User: The target is a bacterial acyl-ACP thioesterase N-terminal hotdog domain-containing protein.

Target sequence: MKALEKEITVSKSDLDDLNHVNNVVYIQWIQAIAKKHWKSLVSNEIIKNYYWVLLEHQIKYLYPALLDDKIRIKTSIEKTAGIKSSRIVEIYNKDTNKLLVTSKTIWCLINSKTNKPTRITDEIKQAFSK

Starting binder: MDPIAERLVADYEEKLKAARSKLEIFDAFLEVTDLLEQNVSPEIVAAYSDRVFSLLKKYLAPFGGMSR

A model of the two together, with the target as the first chain:
Amino acid sequence: MKALEKEITVSKSDLDDLNHVNNVVYIQWIQAIAKKHWKSLVSNEIIKNYYWVLLEHQIKYLYPALLDDKIRIKTSIEKTAGIKSSRIVEIYNKDTNKLLVTSKTIWCLINSKTNKPTRITDEIKQAFSK
Amino acid sequence: MDPIAERLVADYEEKLKAARSKLEIFDAFLEVTDLLEQNVSPEIVAAYSDRVFSLLKKYLAPFGGMSR
Repeated sequence: MKALEKEITVSKSDLDDLNHVNNVVYIQWIQAIAKKHWKSLVSNEIIKNYYWVLLEHQIKYLYPALLDDKIRIKTSIEKTAGIKSSRIVEIYNKDTNKLLVTSKTIWCLINSKTNKPTRITDEIKQAFSK
Repeated sequence: MDPIAERLVADYEEKLKAARSKLEIFDAFLEVTDLLEQNVSPEIVAAYSDRVFSLLKKYLAPFGGMSR
């Protein structure tokens, strides 16, 4: 499975009143890396012809991130079958390698022209595998 | 009207009525699509596709519908 990694540094705008990264900010990071990963795997033609609808998001907040922490975010496709694909995102403190947050999302592929759920094409399956 | 397709779509609607999440709604849709393709001709599958999708939209609406 192809994976994507990204690094960020926690800024003051990311924090809640307890000086921890706001729980909603992790969701924003997860959505951003998922979009970047999809765009990196498939052609612009596929992106124009298909989109994903989120069906479920399971997120676990294990340890907080703090101001100026260096964050390593890793995402990969877990399973792809029928009309659905699942994605894993793991968020680490880069310096300590501590796992801070885990996420699993389940998505349905939609044809952009018909707006109907559609089976994941062999081209997309191949892009999601090595 | 195809009797096999009518039964498959009726069973699908019962599953849609019982569904408690978007995941269950889309699972029911995949199942009926597979069952139709396995049990009736491509022409009959095509003839029922608008009904299958209309039922998806109807029962998906309480869960927020189709959103990106």

Reply: Every structure and binding outcome here is a prediction from a modelled interface, not a measurement.

User: The first step is the binder substitution M66->Y. Is it a help, a hindrance or neither?

Reply: A large predicted help. In a loop near the binder's C-terminus, M66 touches target I110. Tyrosine keeps that contact, reaches target V53 and hydrogen-bonds to the backbone of target N115, while binder S67 gains a backbone-to-backbone hydrogen bond with target L54. A ring with a polar tip seems to suit this hydrophobic patch bordered by backbone. This variant becomes the reference, the best design so far, on which the next step builds.

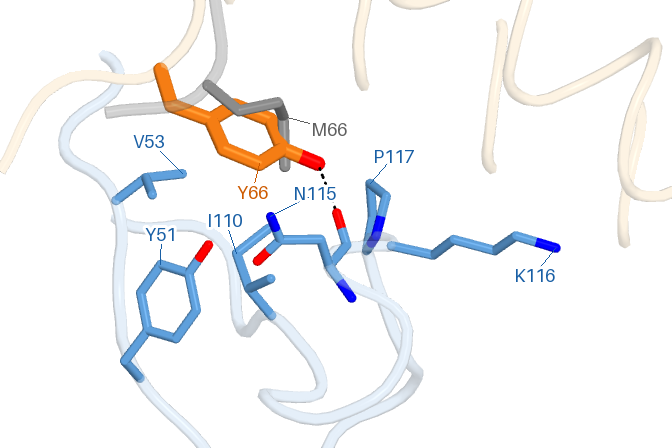
M66->Y, with the old side chain gray, the new one orange, and target residues including V53, I110 and N115 blue. Only one of the repeated predictions is pictured each time, with dashes for its possible hydrogen bonds; the text counts only contacts that most of the models share.

User: Does L23->N lose or gain affinity relative to the reference?

Reply: It loses predicted affinity. L23, in the binder's second helix, rests against target L55, E56 and I106. Asparagine instead hydrogen-bonds to target E56 and K84, and binder S49 gains a hydrogen bond to target K116. These polar links apparently cannot repay the lost hydrophobic contact, so leucine stays.

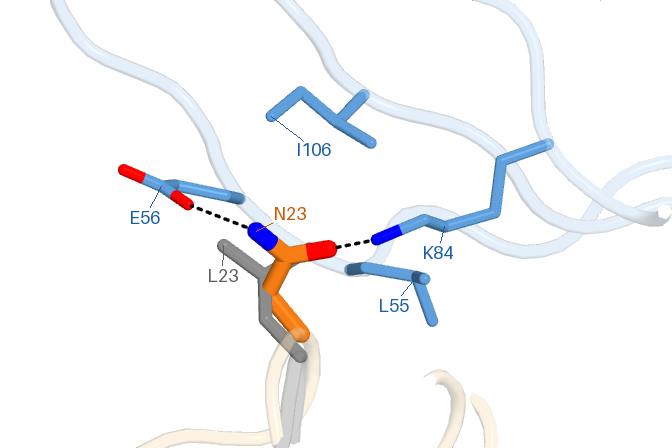
L23->N beside target L55, E56, K84 and I106.

User: What's the verdict on S67->M?

Reply: Very unfavourable, with much weaker predicted binding. Binder loop residue S67 pairs its backbone with that of target L54, but the methionine variant cannot be placed reliably on the target. Methionine has the same backbone groups, so that contact alone does not explain the loss.

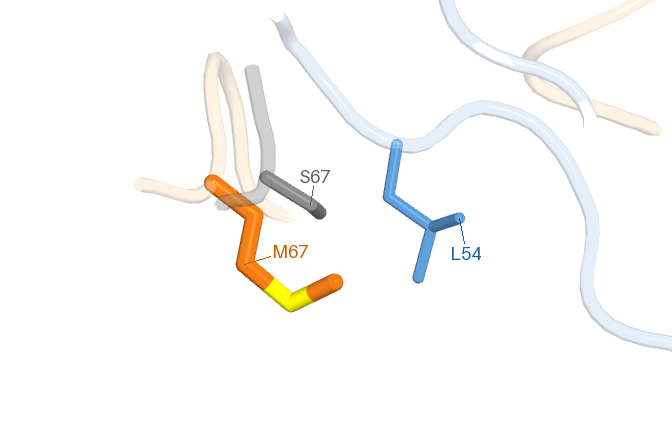
S67->M next to target L54.

User: Does K22->R help, hinder or do neither?

Reply: Neither, really, in the prediction. Both long, positively charged side chains lie against target L55 from the binder's second helix. The reference keeps lysine.

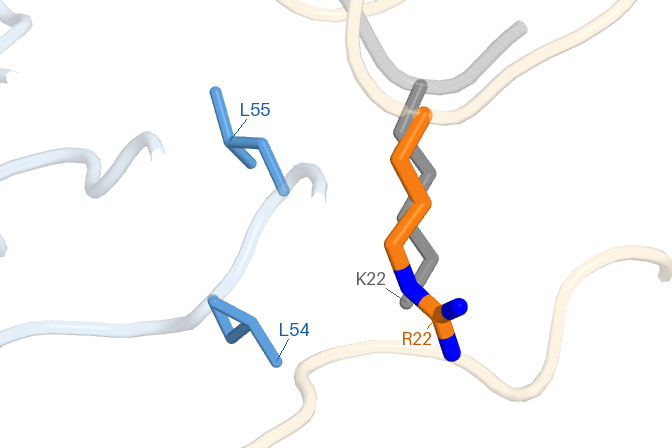
K22->R near target L54 and L55.

User: Is affinity gained or lost with F29->Y/D34->N?

Reply: Predicted affinity is gained. In the binder's second helix, the ring at 29 still meets target P117, while position 34 exchanges a salt bridge with target R119 for a hydrogen bond. The contacts offer no clear reason for the gain, and neither substitution can be credited alone. Both enter the reference.

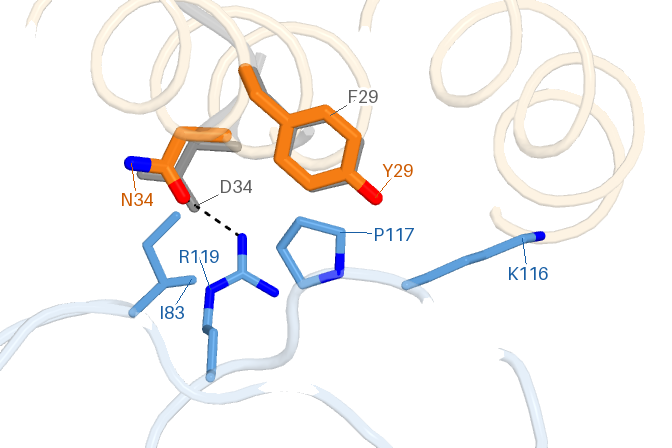
F29->Y/D34->N with target I83, K116, P117 and R119.

User: How does L30->E fare?

Reply: Favourably: predicted binding improves. L30, in the binder's second helix, touches target I83. Glutamate preserves that contact, hydrogen-bonds to the same residue's backbone and forms a salt bridge with target K84. Its carboxylate probably makes use of polar partners that leucine cannot engage. This substitution is carried forward.

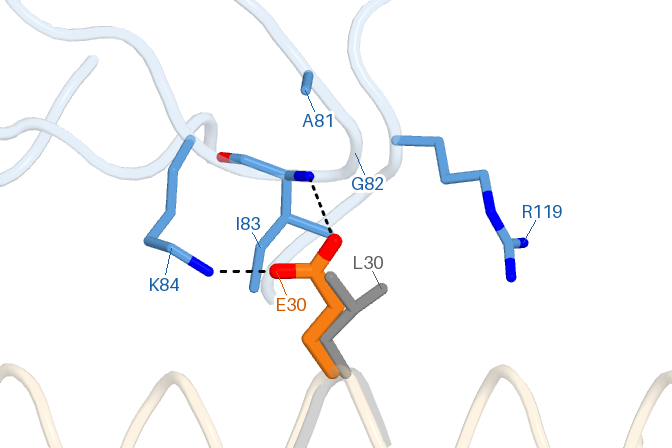
L30->E beside target G82, I83 and K84.

User: Is E30->N/Y66->T a help, a hindrance or neither?

Reply: A large predicted hindrance. Binder N30 still touches target I83 but loses the hydrogen bond and salt bridge. Binder T66 retains target V53 while giving up I110 and N115. Binder F26 also leaves target V53, though binder K22 gains a hydrogen bond to the backbone of target L54. Both shorter side chains may lack reach, but their effects cannot be separated. Neither is kept.

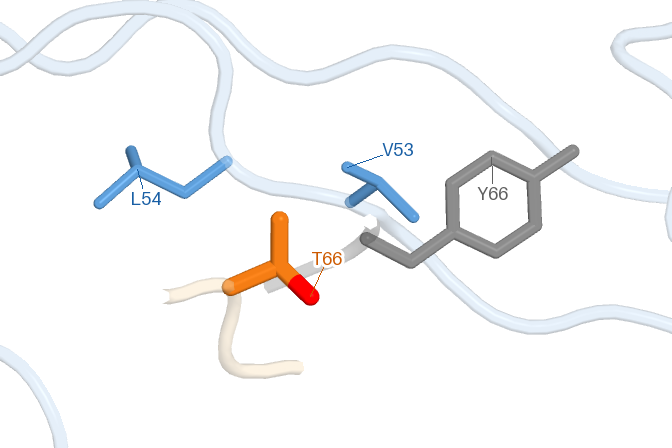
Y66->T near target V53 and L54, with the old binder laid onto the new pose.

User: Does E30->Y raise or lower affinity?

Reply: Neither: predicted affinity is about the same. Tyrosine gives up glutamate's hydrogen bond and salt bridge but lies against target G82, I83 and R119. Broader packing may compensate for the lost polar bonds. The reference retains glutamate.

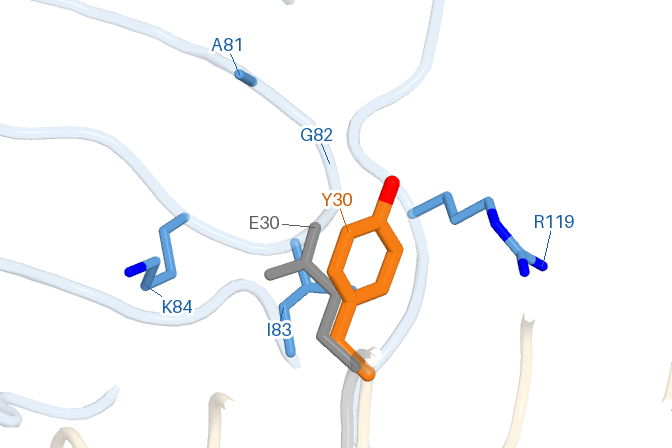
E30->Y among target G82, I83, K84 and R119.

User: What's the verdict on L56->M?

Reply: Neutral, with predicted binding essentially unchanged. From the binder's third helix, either hydrophobic side chain reaches target P117. Binder K22 loses contact with target L55 at no evident cost. Leucine stays.

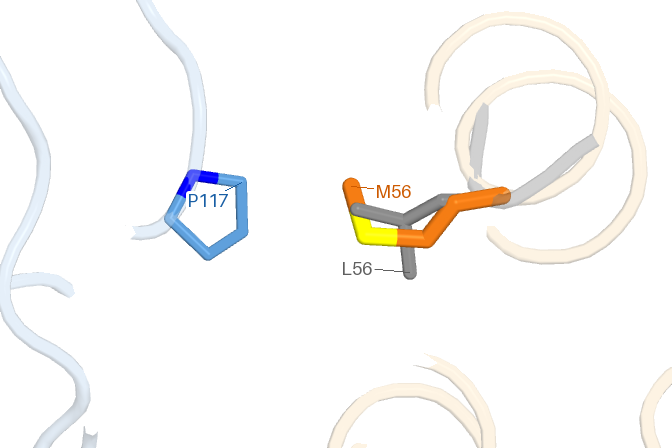
L56->M next to target P117.

User: Does F26->Y help binding, hinder it or neither?

Reply: It is predicted to hinder it greatly. F26, in the binder's second helix, nestles among target V53, L55, C108 and P117. Tyrosine keeps all but V53. The backbone of target L54 also loses its hydrogen bond to binder S67 and gains one from binder K22. The added hydroxyl probably fits poorly in these nonpolar surroundings, and phenylalanine stays.

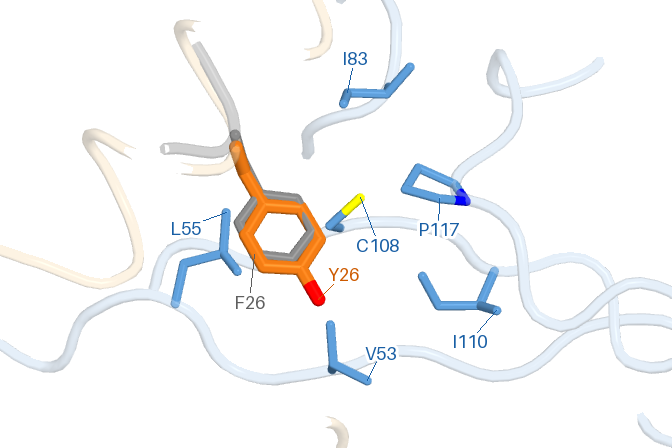
F26->Y among target V53, L55, C108 and P117.

User: Does Y66->M lose or gain affinity against the reference?

Reply: It loses predicted affinity. The restored methionine touches target I110 but not V53 or N115. Binder F26 parts from target V53, and the backbone of target L54 again bonds to binder K22 in place of S67. This suggests that tyrosine helps seat the surrounding interface, and it remains in the reference.

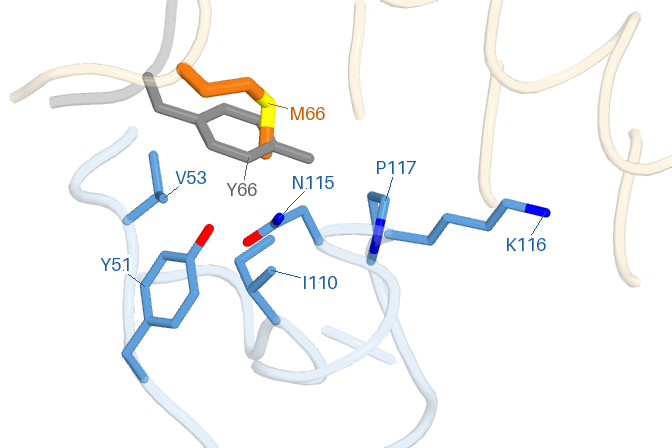
Y66->M with target V53, I110 and N115.

User: How does F26->W/E37->Q turn out?

Reply: Very unfavourably, with far weaker predicted binding. In the reference's second helix, F26 occupies the hydrophobic patch and E37 forms a salt bridge with target R119. The variant has no dependable modelled placement. Tryptophan may be too bulky, and glutamine removes a charge, but neither can be singled out. Both are dropped.

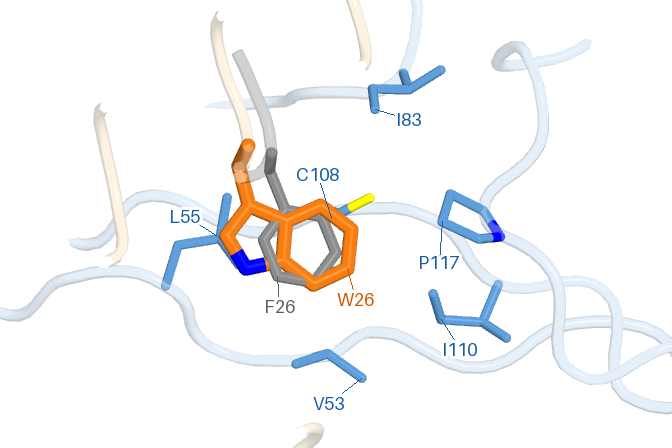
F26->W near target V53, L55, C108 and P117.

User: Is Y66->Q a help, a hindrance or neither?

Reply: A predicted hindrance. Glutamine only grazes target V53 and loses tyrosine's contacts with target I110 and N115. Binder F26 loses target V53, and binder K22 replaces S67 as the partner of target L54. Hydrogen-bonding ability without the ring appears insufficient here.

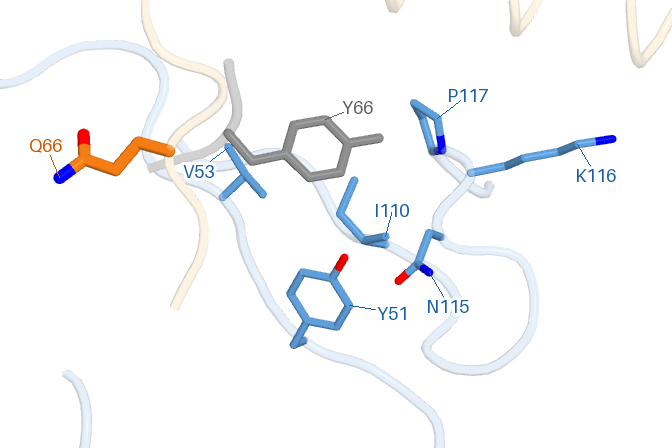
Y66->Q beside target V53, I110 and N115.

User: Is affinity gained or lost with L56->A?

Reply: Predicted affinity is lost. Binder L56 reaches target P117, whereas alanine makes no lasting contact with the target. Since methionine is tolerated, the position seems to need a hydrophobic side chain long enough to span the gap.

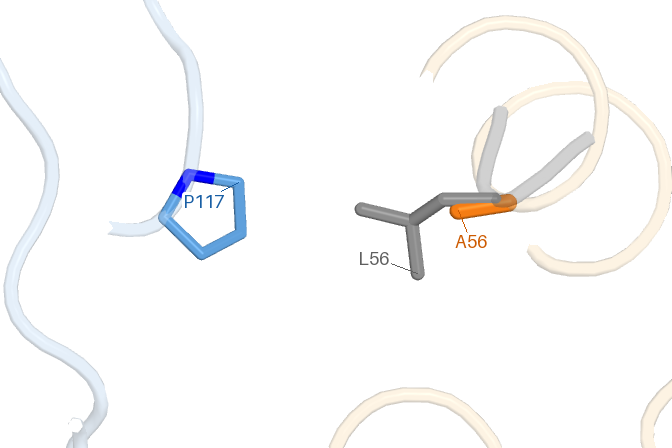
L56->A near target P117.

User: What's the verdict on K22->W?

Reply: Unfavourable, with weaker predicted binding. Tryptophan keeps lysine's contact with target L55 and adds V53. Binder Y66 reaches target Y51, and binder R68 hydrogen-bonds to the backbones of target I47 and K48. However, binder F26 loses target V53 and binder S67 loses its bond to target L54. The bulky ring may displace interactions worth more than those it adds.

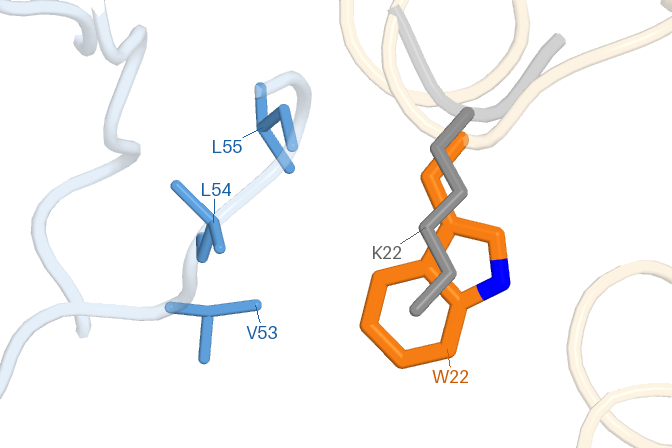
K22->W beside target V53, L54 and L55.

User: Does R68->W help, hinder or do neither?

Reply: It hinders predicted binding. R68, at the end of the binder's terminal loop, lies against target Y51, while tryptophan finds no stable partner. Arginine's flexibility and positive charge may suit that aromatic neighbour better.

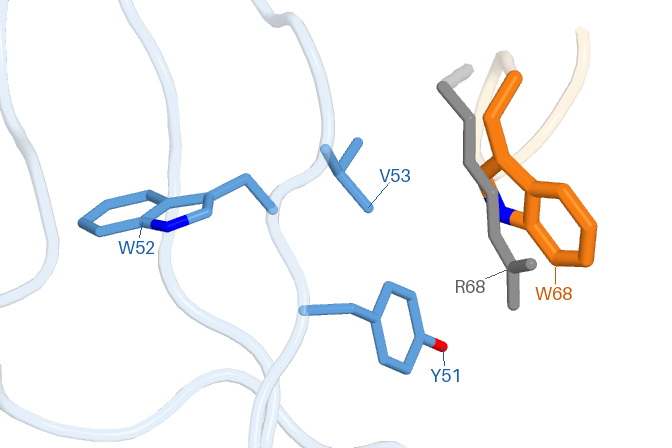
R68->W near target Y51, W52 and V53.

User: Does F26->R lose or gain affinity?

Reply: It loses a great deal of predicted affinity. Phenylalanine sits among target V53, L55, C108 and P117, but the arginine variant yields no trustworthy bound arrangement. Burying a charge in that nonpolar patch is probably costly.

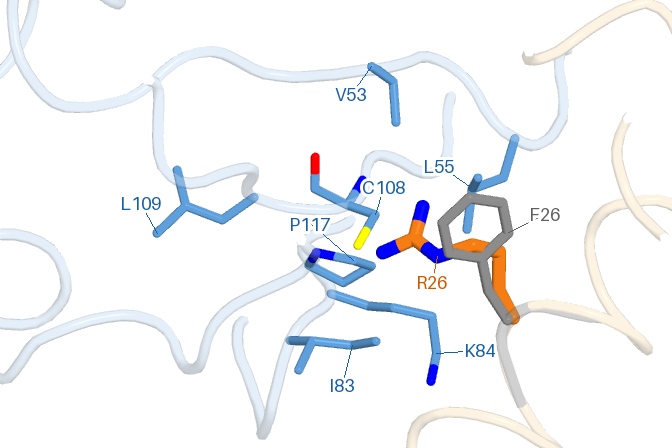
F26->R near target V53, L55, C108 and P117, with the variant laid onto the earlier design's pose.

User: How does F53->E fare?

Reply: Unfavourably: predicted binding weakens. F53, in the binder's third helix, spans target N115, K116 and P117, whereas glutamate touches only K116. Binder D50 loses its salt bridge to that lysine, and binder F26 loses target V53. Despite the nearby positive charge, this target loop seems to prefer a broad ring to another acid.

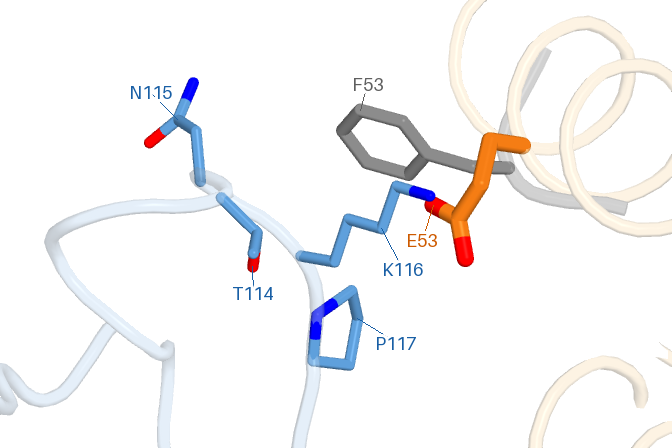
F53->E against target N115, K116 and P117.

User: Is Y29->F/Y66->M a help, a hindrance or neither?

Reply: A predicted hindrance. Either ring at binder position 29 meets target P117, but methionine keeps only target I110, losing V53 and N115. The changes at binder K22, F26 and S67 repeat those of Y66->M alone. That substitution could therefore account for the decline, leaving the value of the hydroxyl at 29 unresolved.

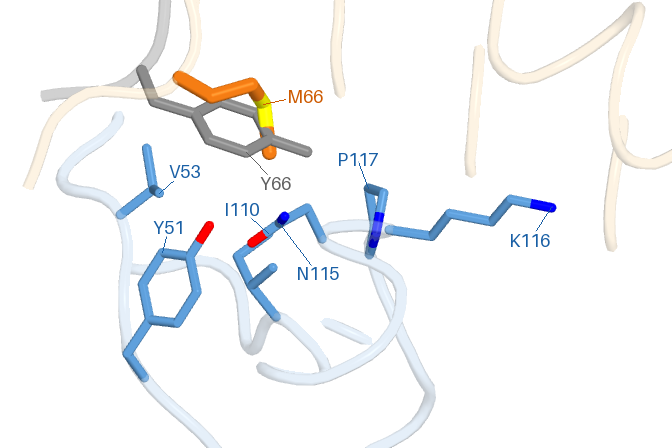
Y66->M among target Y51, V53, I110 and N115.

User: Which design is best overall?

Reply: The reference carrying F29->Y/L30->E/D34->N/M66->Y. It is predicted to bind far better than the starting binder, and its interface is modelled with confidence.

Final binder: MDPIAERLVADYEEKLKAARSKLEIFDAYEEVTNLLEQNVSPEIVAAYSDRVFSLLKKYLAPFGGYSR

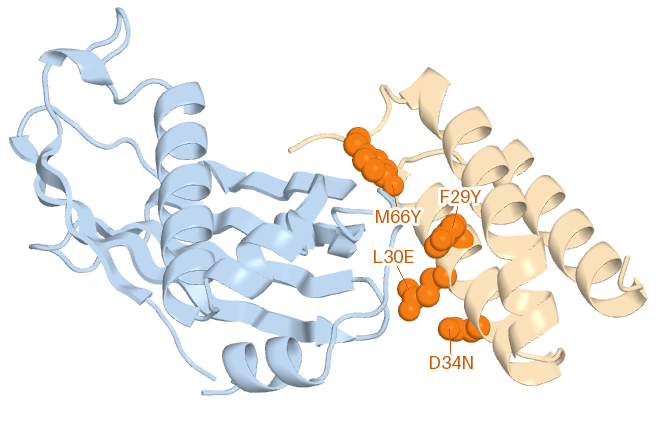
The whole final complex, with the target pale blue, the binder pale orange and the side chains that differ from the start as orange spheres.

User: What does this target want from a binder?

Reply: The predictions favour a closely fitted hydrophobic centre, with binder F26 against target V53, L55, C108 and P117. Beside it, they favour binder Y66, which covers target V53 and I110 and bonds to the backbone of N115, and binder S67, which pairs with the strand at target L54.

Around target P117, the preferred binder has a ring at 53 and leucine or methionine at 56, with Y29 alongside. Leucine at binder position 23, lysine or arginine at 22 and arginine at 68 supply further packing. Binder position 30 does better with glutamate or tyrosine than with leucine, apparently through either polar bonds or broader contact. Binder D27, E37 and D50 form salt bridges with target K84, R119 and K116 respectively, and binder N34 hydrogen-bonds to target R119, though none of these is tested alone.

In the binder, the predictions argue most strongly against a hydroxyl or positive charge at 26 and methionine at 67. They also discourage removing the ring at 53 or 66, shortening 56, making 23 polar and placing tryptophan at 22 or 68. New contacts appear most useful when they leave the central packing and backbone pairing intact.